Mutations in a nanobody designed against an Amycolatopsis DUF2695 domain-containing protein

The target is a DUF2695 domain-containing protein from Amycolatopsis: MPEATSDHNGLLNVLGISSRELESLLKFVDVRLCAEGCDNTLRHAEHWAEANDVGWPRLSDGLAESGAYCDCEIVANLASFFDAA

The starting nanobody, numbered sequentially rather than by an antibody scheme: QVQLQESGGGLVQAGGSLRLSCTTSGFTDNNYIMSWFRQAPGEEREFVGAILISDDITDYADSVKGRFTISRDNAKNTFYLQMNSLKTEDTAVYYCAARRLRFLRWDPSNEYDYWGQGTQVTVSS

Computed backbone of the complex, before any changes:
């Protein structure tokens, strides 16, 4: 599984978080999207970072590098990290 | 198949409290978001609050924050909406609904797969 493992390591390195933290982020953002929707910003991800003592400047830069400029893009673009295969 | 049934609606005076129940069956795992919605006559259905079953992560509409609380019992087959400090604008039919987590089954819509039949809450002044 070298390419899948390389994609996973690349994403986590760009974001500066663990796979466990990424799962936590995706769950948190999903609930917040159901409740409040997306306002074309990363407001829910920023709240998550603050609540989990994760540095927001690095995380937001990594999200942007991954194509996520708003909370709905986080779920849309990063969910495949957890696909089986 | 997932089934949801609301109960506990009724008539209550403004400032009062009421607890709604959502009895569930058919969940195959804990990877669902269960939500409460409400709809007043002539209005669009409005989100009230949500809970992620696996992690108890909750969120609420601004109009109900601090007044409403979602909880579940030990059996994990019933979710509650505790409504405090009720206002006349809280009058509506309340629904519980469920959907799967997006990162396990991507779906760009905010649509829910399963809905209860609704229970009427009427808040009199």
């Amino acid at each position: 599984m070298p390419e899948a493992t390389s994609d996973h390591n690349g994403l986590l390195n760009v974001l500066g978080i663990s796979s466990r933290e990424l799962e936590s982020l995706l769950k948190f953002v999903d609930v917040r999207l159901c409740a409040e929707g997306c306002d074309n910003t990363l407001r829910h991800a920023e709240h998550w970072a603050e609540a989990n003592d994760v540095g927001w400047p690095r995380l937001s830069d990594g999200l942007a590098e991954s194509g996520a400029y708003c909370d709905c893009e986080i779920v849309a673009n990063l969910a495949s990290f957890f696909d089986a295969a | 198949q997932v089934q949801l049934q609301e109960s506990g609606g009724g008539l209550v005076q403004a400032g009062g409290s009421l607890r709604l129940s959502c009895t569930t069956s058919g969940f195959t795992d804990n990877n669902y978001i269960m939500s409460w919605f409400r709809q007043a006559p002539g209005e669009e259905r409005e989100f009230v609050g949500a809970i992620l079953i696996s992690d108890d992560i909750t969120d609420y509409a601004d109009s109900v924050k601090g007044r409403f609380t979602i909880s579940r019992d030990n059996a994990k087959n019933t979710f509650y909406l505790q409504m405090n400090s009720l206002k006349t604008e809280d009058t509506a039919v309340y629904y519980c609904a469920a959907r799967r987590l997006r990162f396990l089954r991507w779906d760009p819509s905010n649509e829910y797969d399963y809905w209860g039949q609704g229970t009427q809450v009427t808040v009199s002044s």

All structures and binding effects described here are computed, not measured.

The first design carries W106Q in the binder's CDR3, where Trp106 rests against target Val75 and Ala76. Predicted affinity increases, and this becomes the working design. Gln106 has no lasting target contact, but binder Ala50 now meets target Cys34, and binder Asp59 hydrogen bonds to the backbone of target Ala35. Although two salt bridges are lost, removing the bulky ring may let the binder settle more favorably.

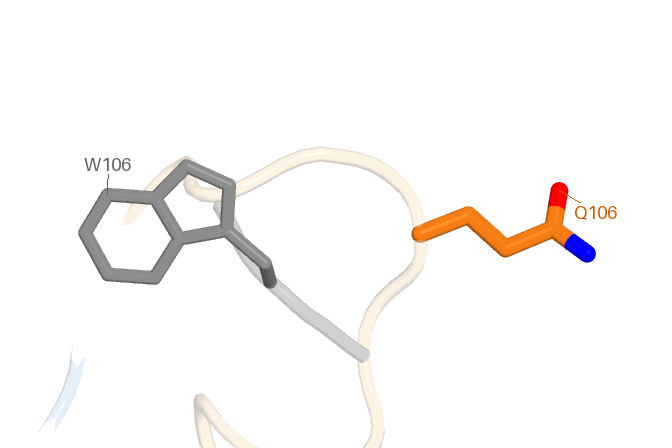
W106Q, with the old binder overlaid on the new pose, the old side chain gray and the new one orange; target residues, blue in close-ups, are too distant to appear. Only one of the repeated predictions is pictured each time, with dashes for its possible hydrogen bonds; the text goes by what most predictions agree on, which may be fewer bonds.

D59W alters CDR2, where Asp59 touches target Val31 and Arg32 besides bonding to Ala35. Predicted affinity is much lower. Trp59 contacts all three residues but loses the hydrogen bond, and binder Ile57 leaves target Phe28 and Val31, suggesting that the large ring displaces its neighbors.

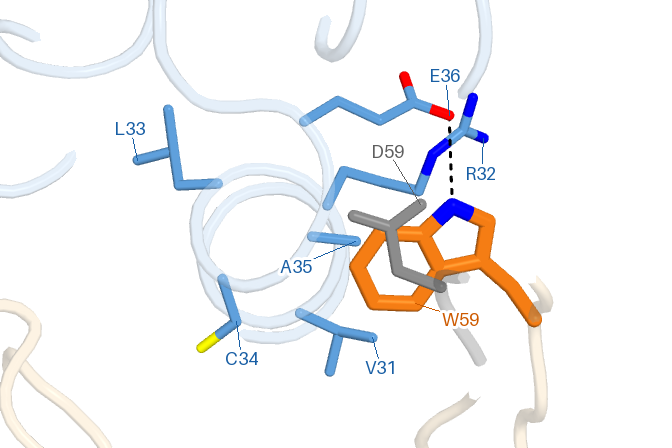
D59W beside target residues Val31 through Glu36.

In CDR2, A50F replaces the methyl group that meets target Cys34. The mutation is expected to reduce affinity greatly. Phe50 lies against target Val31 and Ala35 instead, while binder Ile33, Leu52 and Ile57 each lose a contact. The ring probably needs more room than this site offers.

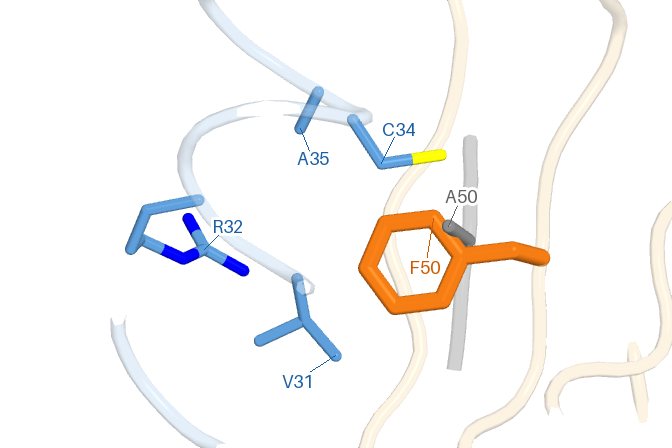
A50F with target Val31, Arg32, Cys34 and Ala35.

L104M changes a CDR3 leucine that has no persistent contact with the target. Predicted affinity is essentially unchanged, and the mutation is not kept. Met104 likewise stays clear of the target, which presumably makes the exchange neutral.

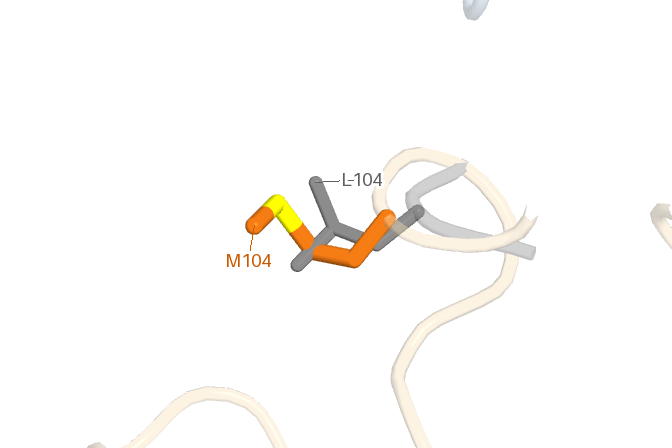
L104M, with no target residue near enough to draw.

R102G removes a CDR3 side chain lying against target Asp30 and Val75, at a position whose backbone hydrogen bonds to Asp30. This design is expected to be a far weaker binder. Gly102 retains only the backbone bond, so lost packing and a more flexible loop are plausible causes.

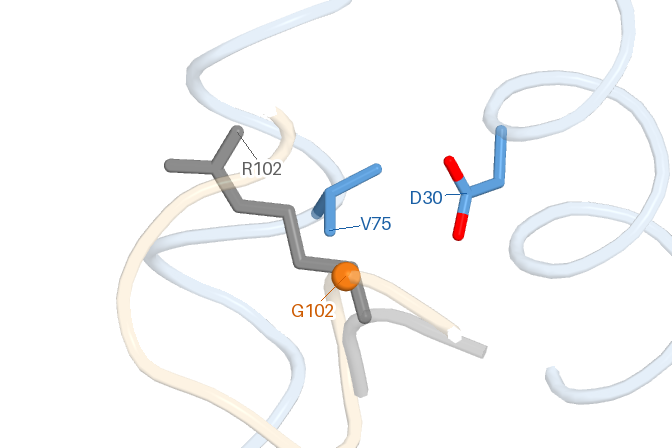
R102G with target Asp30 and Val75.

Arg99 of CDR3 forms a salt bridge with target Asp30, and the next design carries R99W. Predicted affinity decreases sharply. Trp99 touches target Cys34, but this nonpolar contact apparently cannot replace the pairing of opposite charges.

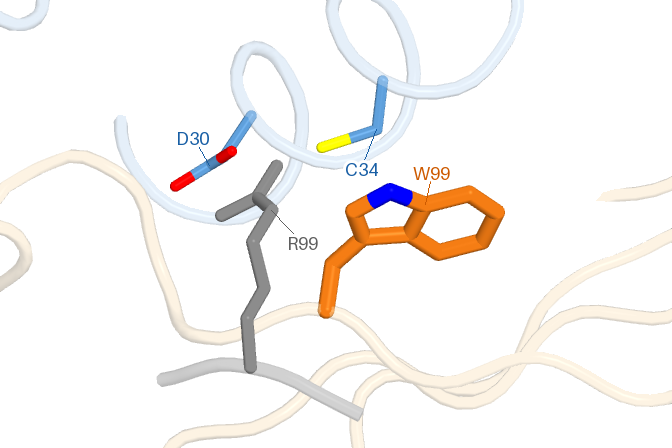
R99W with target Asp30 and Cys34.

N31E places an acid in CDR1, where Asn31 only grazes target Lys27. Predicted affinity stays about level, and the working design keeps Asn31. Glu31 forms a salt bridge with Lys27 but also approaches target Glu23, so attraction and repulsion may cancel.

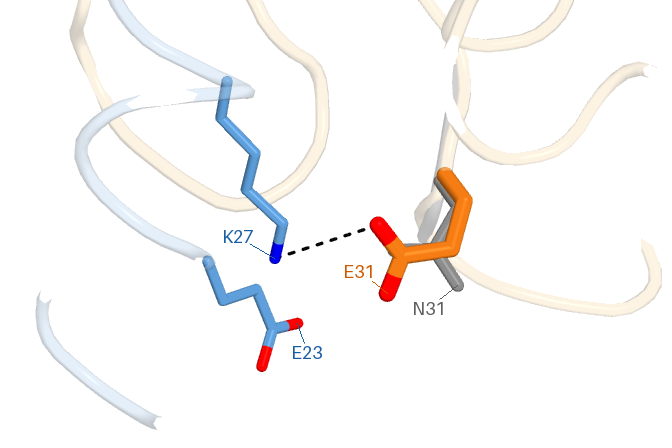
N31E with target Glu23 and Lys27.

A50W puts tryptophan in place of the binder alanine next to target Cys34. The mutation is predicted to destabilize the complex severely. No reliable binding pose emerges, so new contacts cannot be assigned, although crowding would agree with the phenylalanine result.

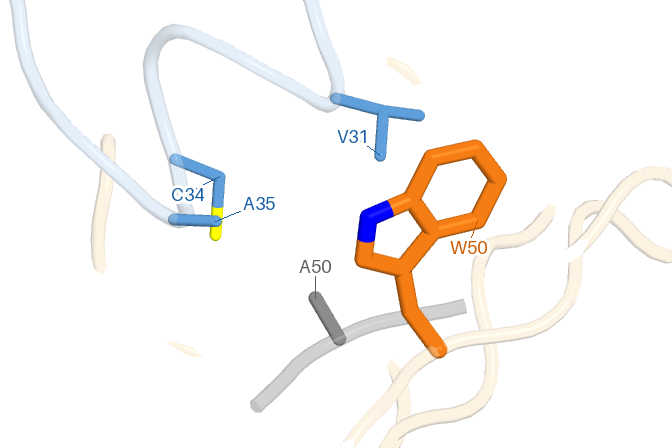
A50W with target Val31, Cys34 and Ala35.

I33K changes the CDR1 isoleucine that spans target Asp30, Val31 and Cys34. Predicted affinity is far lower, and the binder can no longer be placed with confidence. Despite the nearby acid, a flexible, charged lysine is probably a poor substitute for a branched hydrocarbon against Val31 and Cys34.

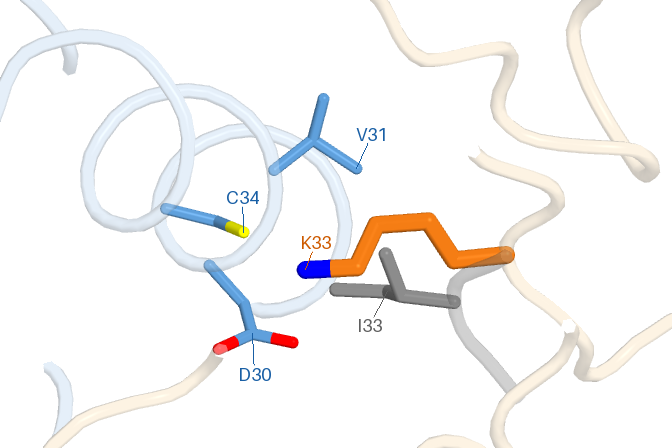
I33K with target Asp30, Val31 and Cys34.

P108L replaces a CDR3 proline that makes no consistent target contact. Predicted affinity is higher, and P108L joins W106Q in the working design. Leu108 reaches target Ala76, which binder Trp106 originally touched. This added hydrophobic contact may outweigh the loss of one between binder Phe103 and target Lys27.

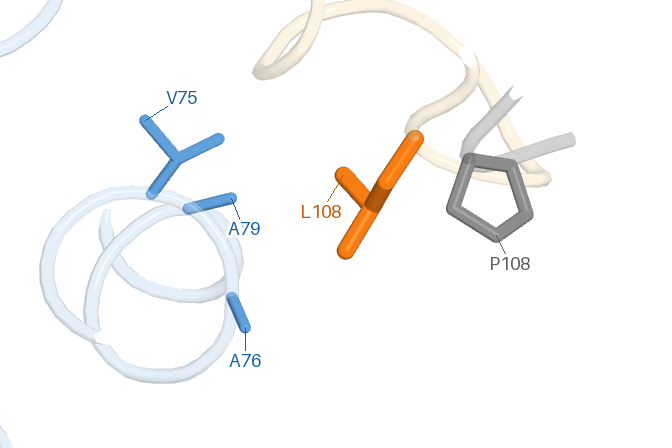
P108L with target Val75, Ala76 and Ala79.

In the new working design, Phe103 of CDR3 sits among target Leu26, Ala79 and Phe82. The mutation F103L is expected to reduce affinity substantially. Leu103 holds only the Leu26 contact, suggesting that it is too small to span this hydrophobic patch.

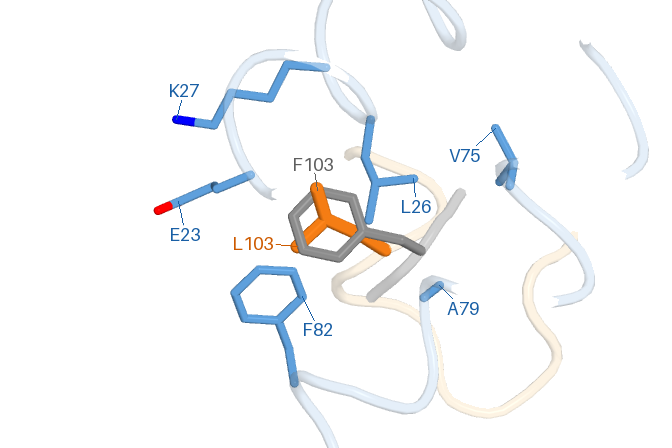
F103L with nearby target residues, including Leu26, Ala79 and Phe82.

R102Y substitutes an aromatic ring for the binder arginine that runs along target Asp30 and Val75. Predicted affinity decreases markedly. Tyr102 preserves the backbone hydrogen bond and touches target Val75 and Ala76, but no longer rests against Asp30. As with glycine, the likely deficit is a long, positive side chain beside that acid.

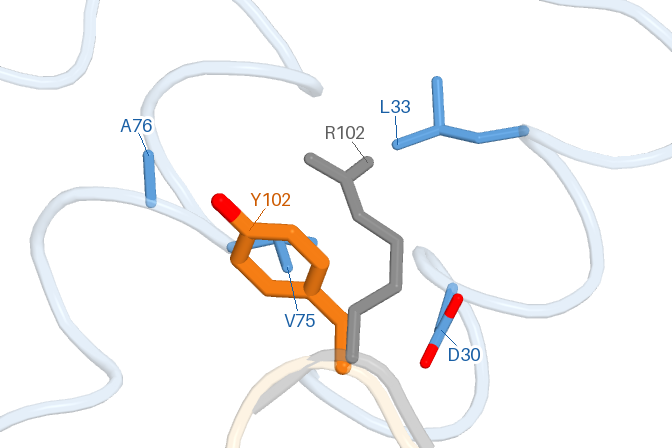
R102Y with target Asp30, Leu33, Val75 and Ala76.

D59I replaces the CDR2 aspartate that contacts target Val31 and Arg32 and bonds to the Ala35 backbone. Predicted affinity hardly changes, so Asp59 stays. Ile59 touches those residues and target Glu36, which gains a salt bridge with binder Lys65. These gains may offset the lost hydrogen bond, implying that tryptophan's difficulty here is mainly its size.

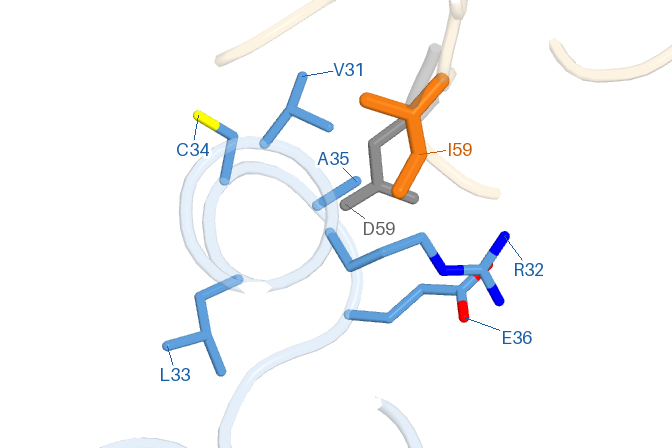
D59I beside target residues Val31 through Glu36.

With F103I, a branched side chain replaces the binder ring that meets target Leu26, Ala79 and Phe82. The design is expected to be a much weaker binder. Ile103 contacts target Leu26, Lys27 and Ala79 but, like leucine, misses Phe82, which points to the value of the contact between the two aromatic rings.

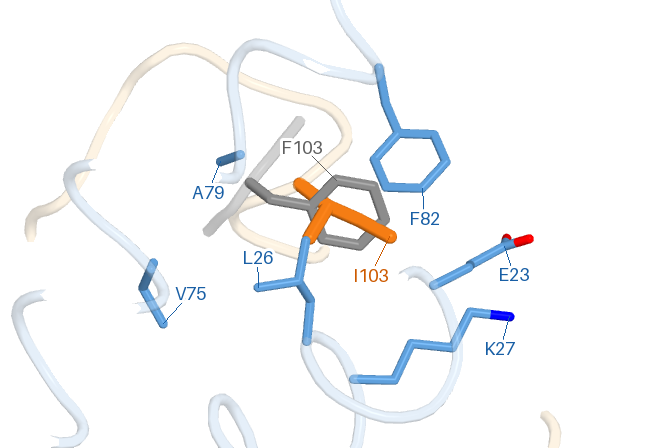
F103I with nearby target residues, including Leu26, Lys27, Ala79 and Phe82.

R102P introduces proline where binder Arg102 touches target Val75 and Asp30 and bonds to the latter through its backbone. Predicted affinity is much lower, and the pose is uncertain. Proline lacks both arginine's side chain and a backbone amide hydrogen, and it restricts loop shape, any of which could disrupt the fit at Asp30.

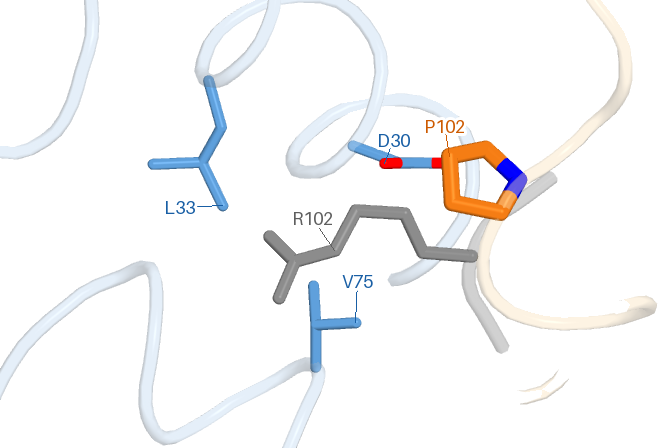
R102P with target Asp30, Leu33 and Val75.

F103Q exchanges the binder phenylalanine facing target Leu26, Ala79 and Phe82 for an amide. This is predicted to destabilize the complex greatly. There is no dependable pose to inspect, but a polar group would be expected to suit these nonpolar residues poorly.

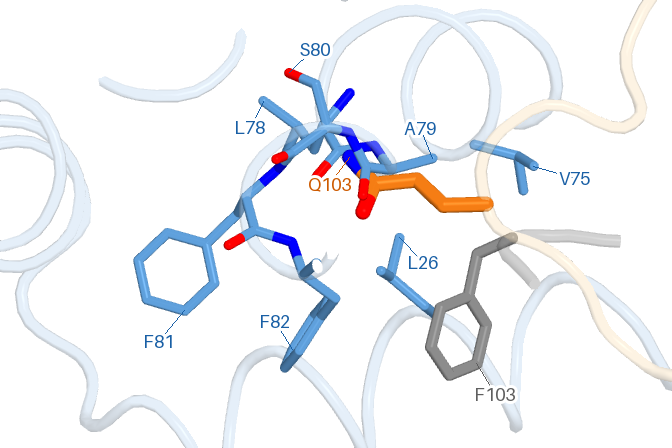
F103Q overlaid on the working design's pose, with target residues including Leu26, Ala79 and Phe82.

A50V adds two methyl groups to the binder alanine adjoining target Cys34. Predicted affinity is about the same, and Ala50 is retained. Val50 maintains the Cys34 contact while neighboring contacts rearrange, so the site seems to accept a modest increase in size, though not an aromatic ring.

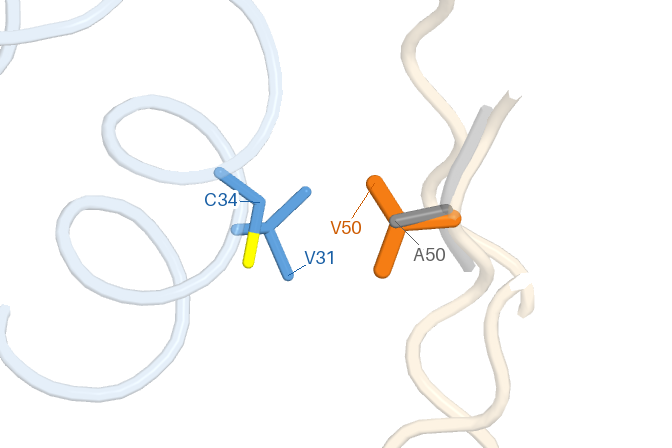
A50V with target Val31 and Cys34.

Leu101 of CDR3 leans on target Lys27 and Asp30. With L101Q, predicted affinity decreases steeply. Gln101 only brushes Asp30, and binder Ile33, Ala50 and Ile57 each lose a nonpolar contact. The leucine may therefore help seat the wider binding surface against this target helix.

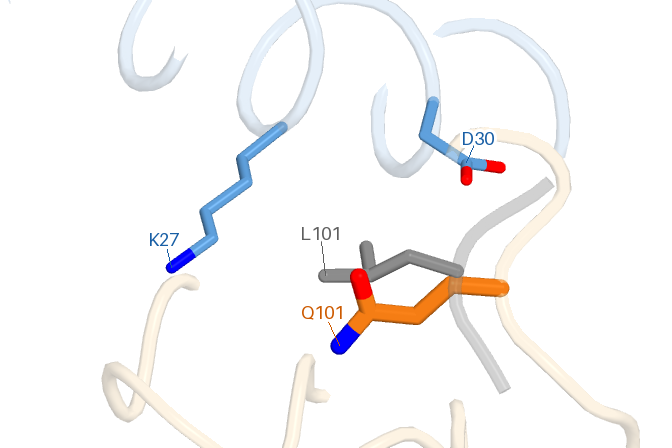
L101Q with target Lys27 and Asp30.

R99N puts a short, neutral amide in place of the binder arginine paired with target Asp30. The mutation is expected to reduce affinity strongly. Asn99 makes only marginal contact with target Asp30 and Cys34. Binder Arg102 gains a salt bridge to Asp30 but evidently does not compensate, so both substitutions at position 99 suggest a need for arginine's reach and charge.

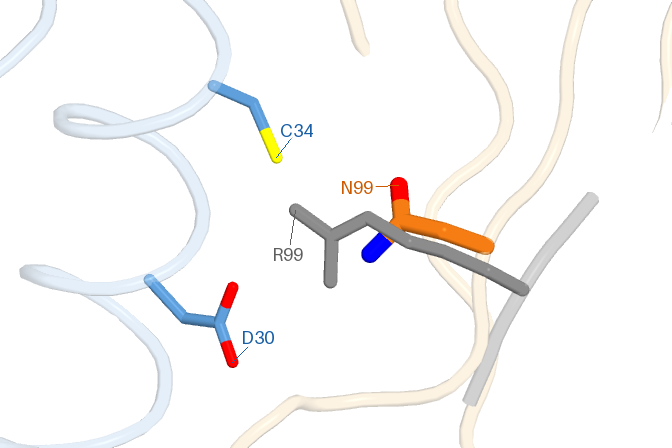
R99N with target Asp30 and Cys34.

The best design overall carries W106Q and P108L, and its predicted affinity is much higher than that of the starting nanobody: QVQLQESGGGLVQAGGSLRLSCTTSGFTDNNYIMSWFRQAPGEEREFVGAILISDDITDYADSVKGRFTISRDNAKNTFYLQMNSLKTEDTAVYYCAARRLRFLRQDLSNEYDYWGQGTQVTVSS

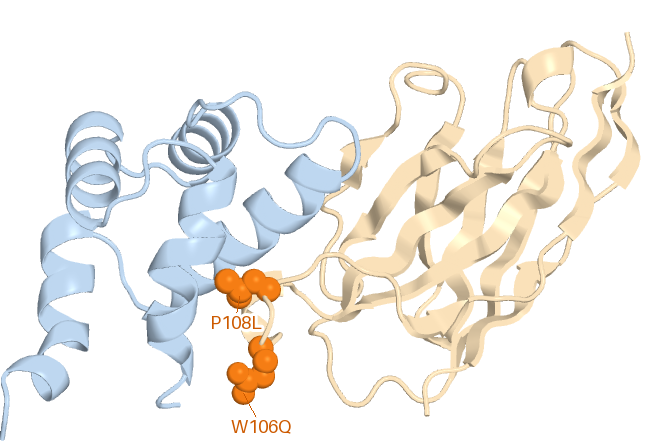
The final complex, with the target pale blue, the binder pale orange and the side chains introduced by W106Q and P108L as orange spheres.

The predictions favor a binder whose CDR3 engages both target Asp30 and the adjacent hydrophobic patch. Around Asp30, they favor Arg99 for its salt bridge, Leu101 for nonpolar packing and Arg102 for side-chain contact in addition to its backbone bond. Target Leu26, Ala79 and Phe82 are best served by the aromatic binder residue Phe103. Near target Ala76, leucine is preferred to proline at binder position 108, and glutamine to tryptophan at 106. Along target Val31 and Cys34, the preference is for hydrophobic Ile33, a small residue at binder position 50 and a medium-sized one, aspartate or isoleucine, at 59.

The predictions disfavor large rings at binder positions 50 and 59, polar or charged replacements at 33, 101 and 103, smaller aliphatic residues at 103, and the loss of either Arg99 or Arg102.